# An antibody Fv against a GreA/GreB family factor

The starting design is an antibody Fv set against strands and neighbouring loops of a GreA/GreB family transcription elongation factor from Prosthecobacter. All structures and outcomes here are model predictions, and experiments might show something different.

Target sequence: MSKIHYYDRIRLRPLHTTESSEEDDLCIQIVYPQEADAVAGRISSEAPVGQAALHRKEGETITFNAQGQRMRMRIISIEKHGVTA

Starting design: VH: EVQLQESGPSLVKPSQTLSLTCSVTGDSISRDFWSWIRKFPGNKLEYMGYISDDGSANYHPSLKSRISITRDTSKNQYYLQLNSVTTEDTATYYCASDALDVWGAGTTVTVSS VL: DIVLTQSPATLSVTPGDSVSLSCRASQSVVQELHWYQQKSHESPRLLIKYASELESGIPSRFSGSGSGTDFTLSINSVETEDFGMYFCQQDYTNIATFGGGTKLEIK

Modelled complex:
Amino acid sequence: MSKIHYYDRIRLRPLHTTESSEEDDLCIQIVYPQEADAVAGRISSEAPVGQAALHRKEGETITFNAQGQRMRMRIISIEKHGVTA
Amino acid sequence: EVQLQESGPSLVKPSQTLSLTCSVTGDSISRDFWSWIRKFPGNKLEYMGYISDDGSANYHPSLKSRISITRDTSKNQYYLQLNSVTTEDTATYYCASDALDVWGAGTTVTVSS
Amino acid sequence: DIVLTQSPATLSVTPGDSVSLSCRASQSVVQELHWYQQKSHESPRLLIKYASELESGIPSRFSGSGSGTDFTLSINSVETEDFGMYFCQQDYTNIATFGGGTKLEIK
């Protein structure tokens, strides 16, 4: 099973919601820090969610700190071969 | 595979500070959350707190005034310090991964004169 | 704190019996409820995560159900290696809590 690498696009599902649904998913692309653009969903490998996700596999749960809150998410899908512009 | 092992004294006198080390192999502690749990005589488990991926810690409210959880990422270790112990702190102490799916073997600490 | 109340405190059974263990939360934990087994002189072992997901390597005779406040661990046809303590644990809040445990013992 493939691990998350740079430029992959990933779908993350929060685990603390009353009901799991696609509407709550976070969809991001992991990039090098200098390429980060949060509005475009390009998240630095050094940001909390990026660090937690890098090298993880589909189906795994990741945990990261977001402004003092423990966030837990499941990796729902990985789209390989993301490309930088 | 991730493995955790607790180390430290098995006997601590009342009013002293209990200090334990968790050594982690098979993964870097800098990207994950790591926990301390203890089990009292009588089979009661208490989640003591955790250290986050950024090195900040969160503690059980009842322990907040006397607990400290820290880490040394260069040694791949994290630590428990519990100040001003009493006999009620006698327990088996476990370190564990964030999901509590990987546990150390546990270390029994007795607080006694 | 979210209080987890386990019942019964002790369950005495003969190997081959099927059993259910209850865990009730003082407020909703959605599905952030996990089940552990602990035998004498061993560390806790994760059995069921997120109320109903069987952990890898755990026999299929174990199953979990429930959501919100009422959760059940079921063991179909108890085996001799199943005797020991069972704990539920929630991590819906930053500081997890454990139930008081159910002792499964031979009749």

The prefixes H: and L: mark the binder's heavy and light chains, each numbered sequentially, and residues without a prefix belong to the target. The heavy chain lies across the strand residues Thr63 to Asn65, while the light chain meets the loop from Leu15 to Thr18. Acidic binder residues form salt bridges with Arg56, Arg70, Arg72 and Arg74.

## Around Arg70 and Arg72

L:Asn94 hydrogen-bonds to Arg70 through its own backbone. What does L:p.Asn94Tyr do?

Predicted affinity decreases, and the mutant cannot be placed reliably on the target. A backbone bond could in principle survive the swap, so the bulky ring may fit poorly here.

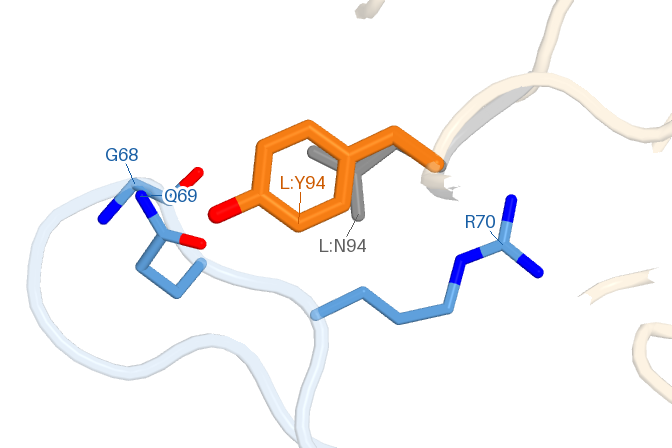
L:p.Asn94Tyr laid onto the earlier pose near Gly68, Gln69 and Arg70, with the old side chain gray, the new one orange and target residues blue. In every panel, a dashed line is a polar contact in that particular model; the text follows the consensus of the predictions, so the two can differ.

H:Phe33 lies against Thr63, Phe64, Asn65 and Arg70, and L:Asp91 touches Arg72 and forms a salt bridge with it. How does H:p.Phe33Glu fare together with L:p.Asp91Tyr?

The pair is predicted to be deleterious, leaving the binding mode uncertain. Losing either the broad aromatic contact or the salt bridge could be responsible.

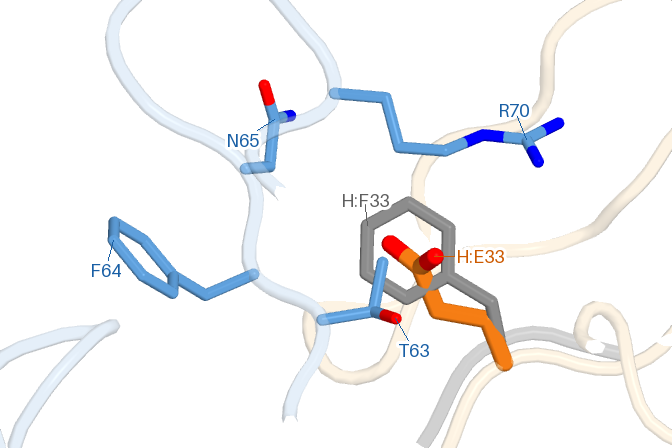
H:p.Phe33Glu overlaid on the earlier pose beside Thr63, Phe64, Asn65 and Arg70.

The ring of H:Tyr50 rests against Arg70. What happens when H:p.Tyr50Asp puts an acid there?

Predicted affinity decreases, and no dependable pose emerges. Although its charge complements arginine, aspartate is short and probably cannot replace the ring's flat surface.

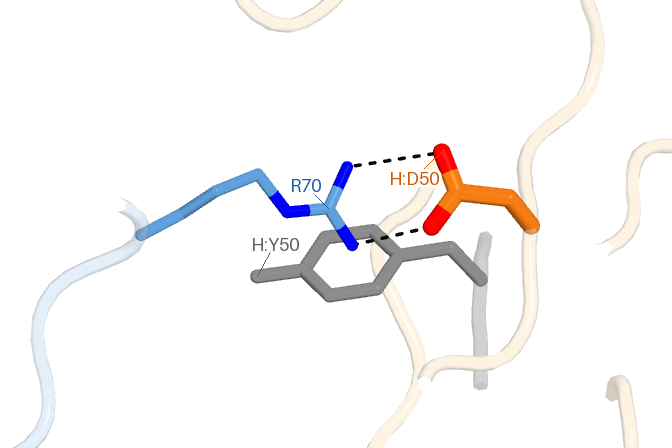
H:p.Tyr50Asp and Arg70.

H:Asp98 touches and hydrogen-bonds to Thr63 and forms salt bridges with Arg70 and Arg72, the latter shared with L:Asp91. What follows from H:p.Asp98Gln with L:p.Asp91Glu?

This mutant is predicted to be deleterious, and its placement is unresolved. One carboxylate disappears and the other moves outward, and either change might upset the arginine pairing.

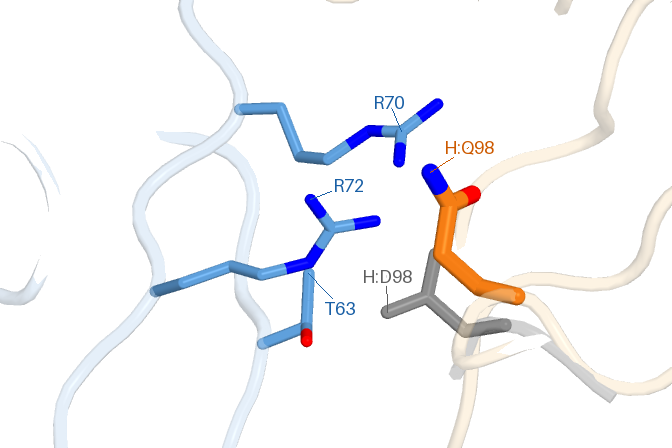
H:p.Asp98Gln laid onto the earlier pose with Thr63, Arg70 and Arg72.

What if the same arginine-binding aspartates become aromatic, through H:p.Asp98Tyr and L:p.Asp91Trp?

Predicted affinity decreases, with no trustworthy model of the complex. Rings can stack against arginine, but here that presumably fails to offset the lost charges and added bulk.

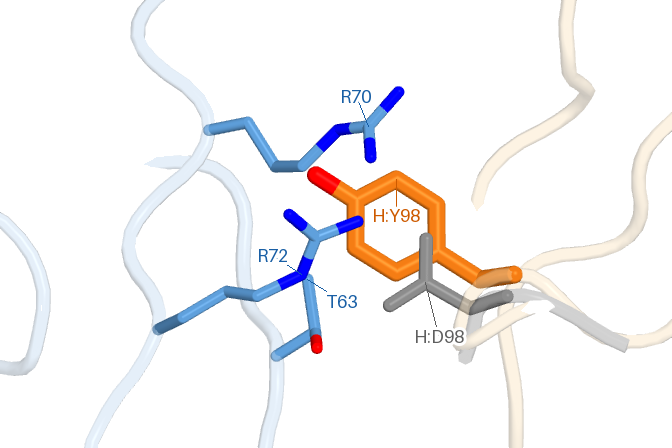
H:p.Asp98Tyr overlaid on the earlier pose near Thr63, Arg70 and Arg72.

L:Val30 touches Thr17 and Thr18. What is the effect of L:p.Val30Tyr combined with L:p.Asp91Glu, which lengthens the partner of Arg72?

The combination is predicted to be deleterious, and the pose is uncertain. Tyrosine may crowd the threonines, or glutamate may misplace the charge, but neither mutation is tested alone.

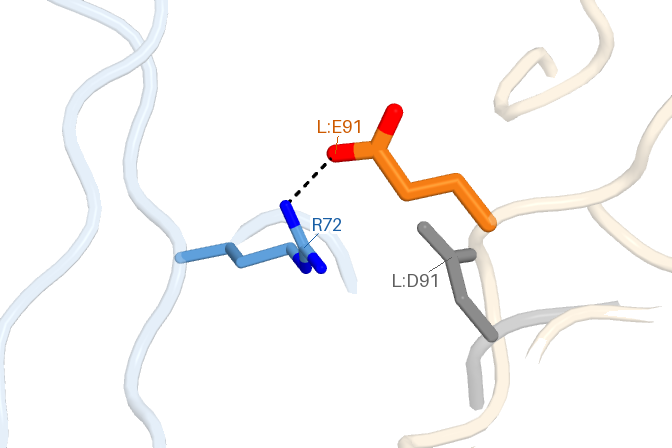
L:p.Asp91Glu and Arg72.

H:Ser30 has no lasting target contact, while the backbone of L:Asn94 bonds to Arg70. How do H:p.Ser30Gly and L:p.Asn94Ser perform?

Predicted affinity decreases, and the Fv finds no well-defined position. The contacts do not explain this, though either mutation might change the shape of its loop. The starting design remains the running best.

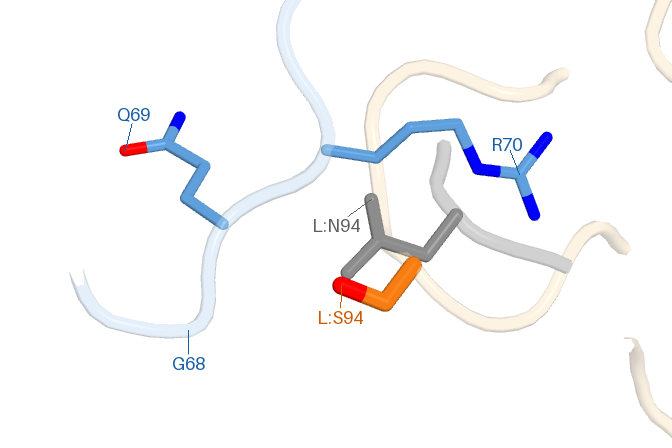
L:p.Asn94Ser beside Gly68, Gln69 and Arg70.

## The Leu15 loop and the adjoining strands

L:Tyr50 sits against Leu15. What comes of removing its hydroxyl with L:p.Tyr50Phe?

Predicted affinity increases, making this the running best. The ring now touches both Leu15 and Arg74, perhaps settling more easily without a polar tip that needs a partner. Elsewhere, H:Asp27 gains a salt bridge with Arg56, H:Arg31 leans on Gln51, and H:Asp53 meets Phe64.

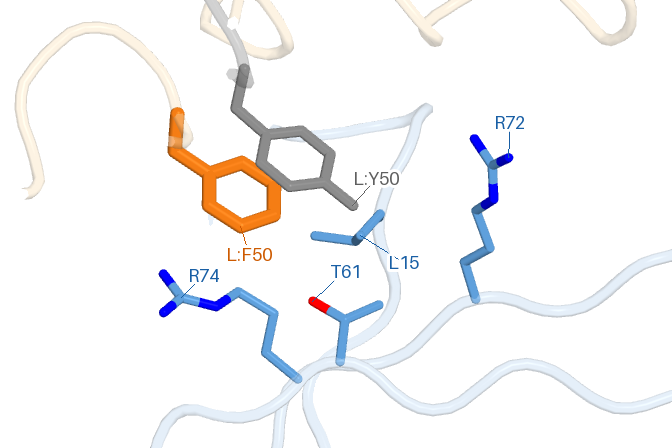
L:p.Tyr50Phe among Leu15, Thr61, Arg72 and Arg74.

L:Tyr92 touches His16 and bonds to it through its own backbone, much as L:Asn94 bonds to Arg70. What do L:p.Tyr92Leu and L:p.Asn94Gln do together?

They are predicted to be beneficial, and both are carried forward. L:Leu92 keeps the His16 contacts and also reaches Thr17. L:Gln94 retains its backbone bond and adds hydrogen bonds to the backbone and side chain of Arg70, plausibly because its flexible amide reaches farther. L:Val30 gains contact with Thr18, while the heavy-chain contacts just acquired disappear. The credit cannot be divided between the mutations.

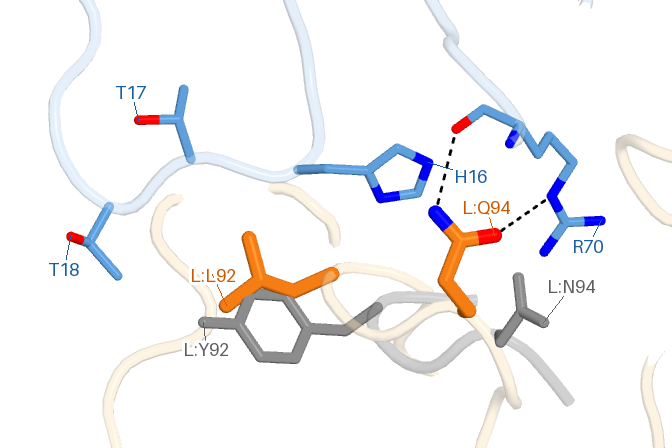
L:p.Tyr92Leu and L:p.Asn94Gln with His16, Thr17, Thr18 and Arg70.

## Arg56, Thr63 and Arg70

H:Asp32 forms a salt bridge with Arg56, and H:Tyr50 lies against Arg70. What results from H:p.Asp32Tyr plus H:p.Tyr50Phe?

Relative to the running best, predicted affinity decreases. H:Phe50 still touches Arg70, and L:Gln94 now rests against that arginine too, but H:Tyr32 has no stable partner. The lost salt bridge is the likelier cause, although the missing hydroxyl could also matter.

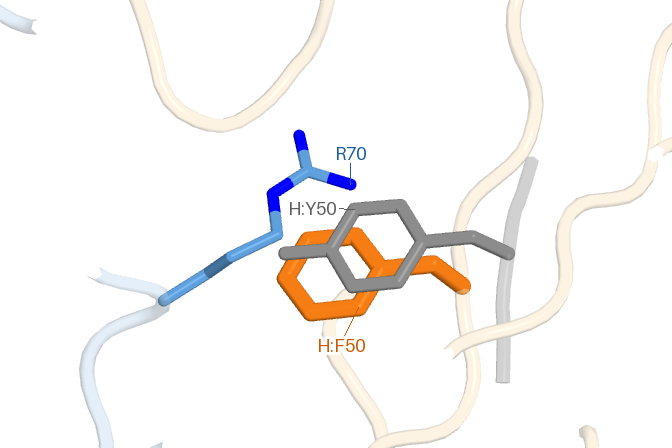
H:p.Tyr50Phe next to Arg70.

H:Asp98 links Thr63, Arg70 and Arg72. How does H:p.Asp98Glu fare, with the same charge on a longer side chain?

It is predicted to be strongly deleterious. Glutamate keeps the hydrogen bond and salt bridges and also presses against Arg70. L:Glu32, L:Asp91 and L:Gln94 even gain arginine contacts. However, L:Asp91 loses its backbone bond to His16, and L:Leu92 leaves Thr17. The extra methylene may push a closely fitted interface out of register, so more contacts need not mean a better design.

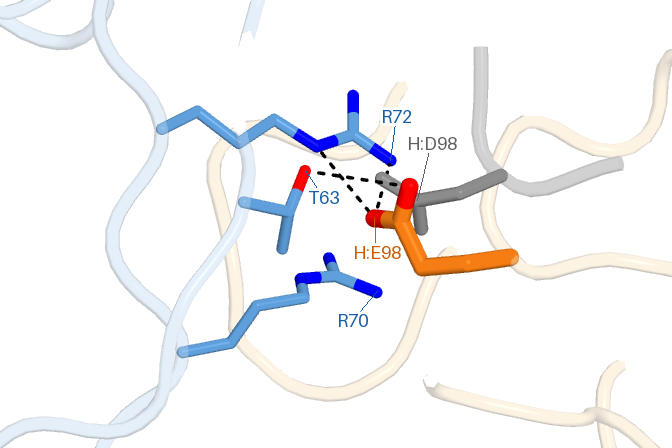
H:p.Asp98Glu with Thr63, Arg70 and Arg72.

## Thr18, Thr61 and Arg74

In the running best, L:Val30 rests against Thr18. What happens when L:p.Val30Gly removes the side chain?

Predicted affinity increases, and the mutation is kept. Glycine only grazes Thr18, but L:Leu92 now reaches that residue, and L:Glu32 hydrogen-bonds to the Thr17 backbone. Removing bulk seems to let the neighbours approach the target loop.

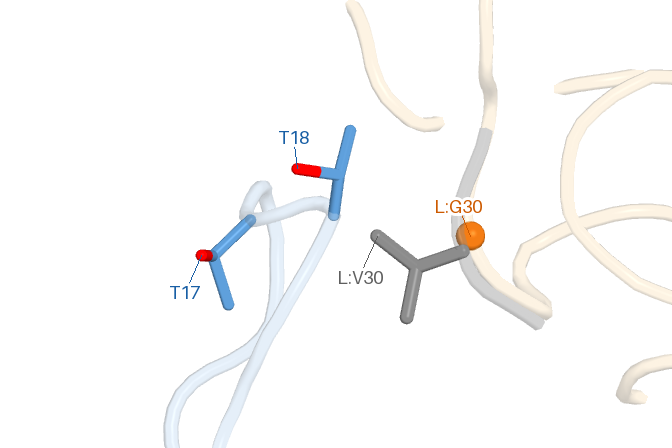
L:p.Val30Gly beside Thr17 and Thr18.

H:Ala99, next to H:Asp98, makes no consistent target contact. What does H:p.Ala99Thr change?

The mutation is predicted to be beneficial and joins the running best. Threonine touches Thr61, probably filling a small gap that alanine leaves open.

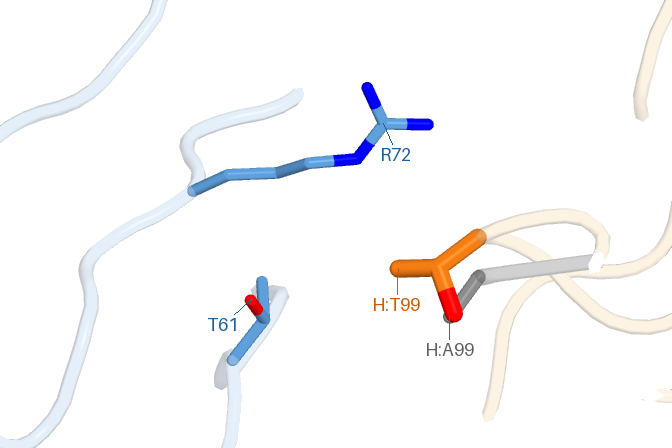
H:p.Ala99Thr near Thr61 and Arg72.

L:Phe50 touches Leu15 and Arg74, and L:Glu53 forms a salt bridge with Arg74. What is the effect of L:p.Phe50Asn with L:p.Glu53Trp?

Predicted affinity decreases sharply. L:Asn50 keeps contact with Arg74 but loses Leu15, and L:Trp53 merely brushes Arg74. Also gone are the H:Asp32 bridge to Arg56, the H:Thr99 contact with Thr61 and the L:Glu32 bond to the His16 backbone. Giving up a hydrophobic contact and a charge pair together may shift the whole Fv.

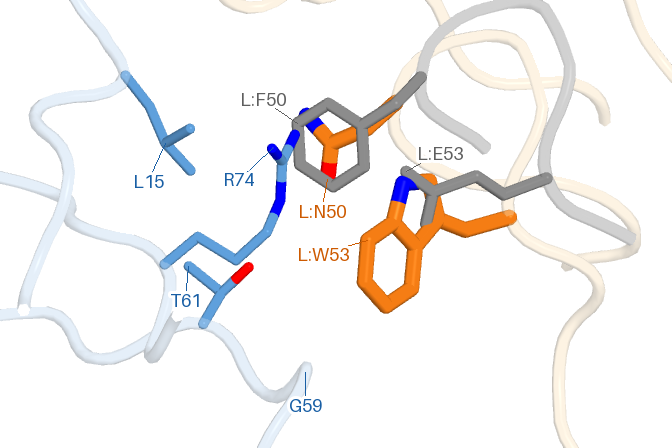
L:p.Phe50Asn and L:p.Glu53Trp with Leu15, Gly59, Thr61 and Arg74.

L:Ser28 touches Thr18. How does L:p.Ser28Asn compare?

It is predicted to be neutral, so serine stays. Asparagine makes the same contact, suggesting that either small polar residue will serve.

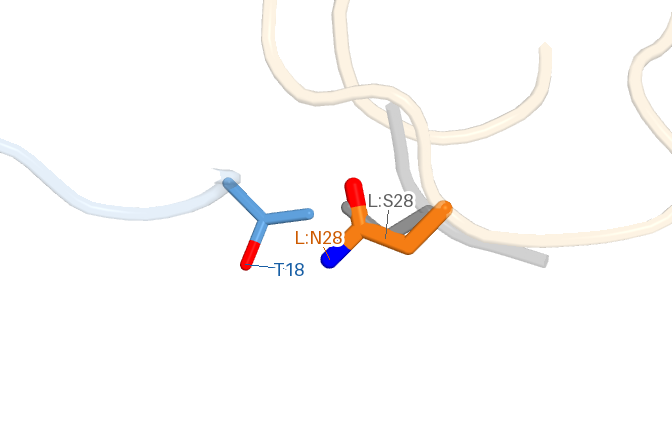
L:p.Ser28Asn next to Thr18.

## What this target wants

The best design overall carries H:p.Ala99Thr, L:p.Val30Gly, L:p.Tyr50Phe, L:p.Tyr92Leu and L:p.Asn94Gln. Its interface is modelled with confidence, and its predicted affinity is far above that of the starting design.

Final design: VH: EVQLQESGPSLVKPSQTLSLTCSVTGDSISRDFWSWIRKFPGNKLEYMGYISDDGSANYHPSLKSRISITRDTSKNQYYLQLNSVTTEDTATYYCASDTLDVWGAGTTVTVSS VL: DIVLTQSPATLSVTPGDSVSLSCRASQSVGQELHWYQQKSHESPRLLIKFASELESGIPSRFSGSGSGTDFTLSINSVETEDFGMYFCQQDLTQIATFGGGTKLEIK

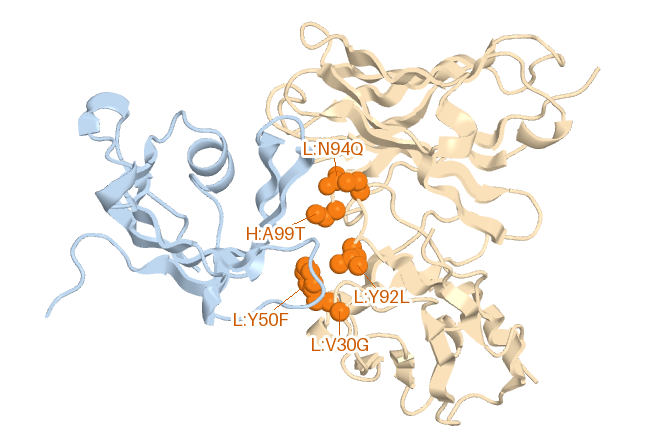
The final complex, with the target pale blue, the binder pale orange and the side chains that differ from the start as orange spheres.

The predictions favor well-placed acids facing the target's arginines: H:Asp98 for Arg70 and Arg72, L:Asp91 for Arg72, H:Asp32 for Arg56 and L:Glu53 for Arg74. The evidence is clearest for H:Asp98, since the others change only alongside another mutation.

They also favor rings at H:Phe33 across the Thr63 strand, H:Tyr50 against Arg70 and L:Phe50 between Leu15 and Arg74. The Leu15 loop appears to suit L:Leu92, with L:Gly30 leaving room and L:Glu32 bonding to the target backbone. L:Gln94 offers Arg70 a flexible amide, H:Thr99 adds modest bulk at Thr61, and H:Asp54 holds its hydrogen bond to Asn65 in the final design.

The predictions argue against lengthening H:Asp98, trading the interface rings for acids or small polar residues, and putting bulky aromatics in place of the salt-bridging acids or L:Gln94.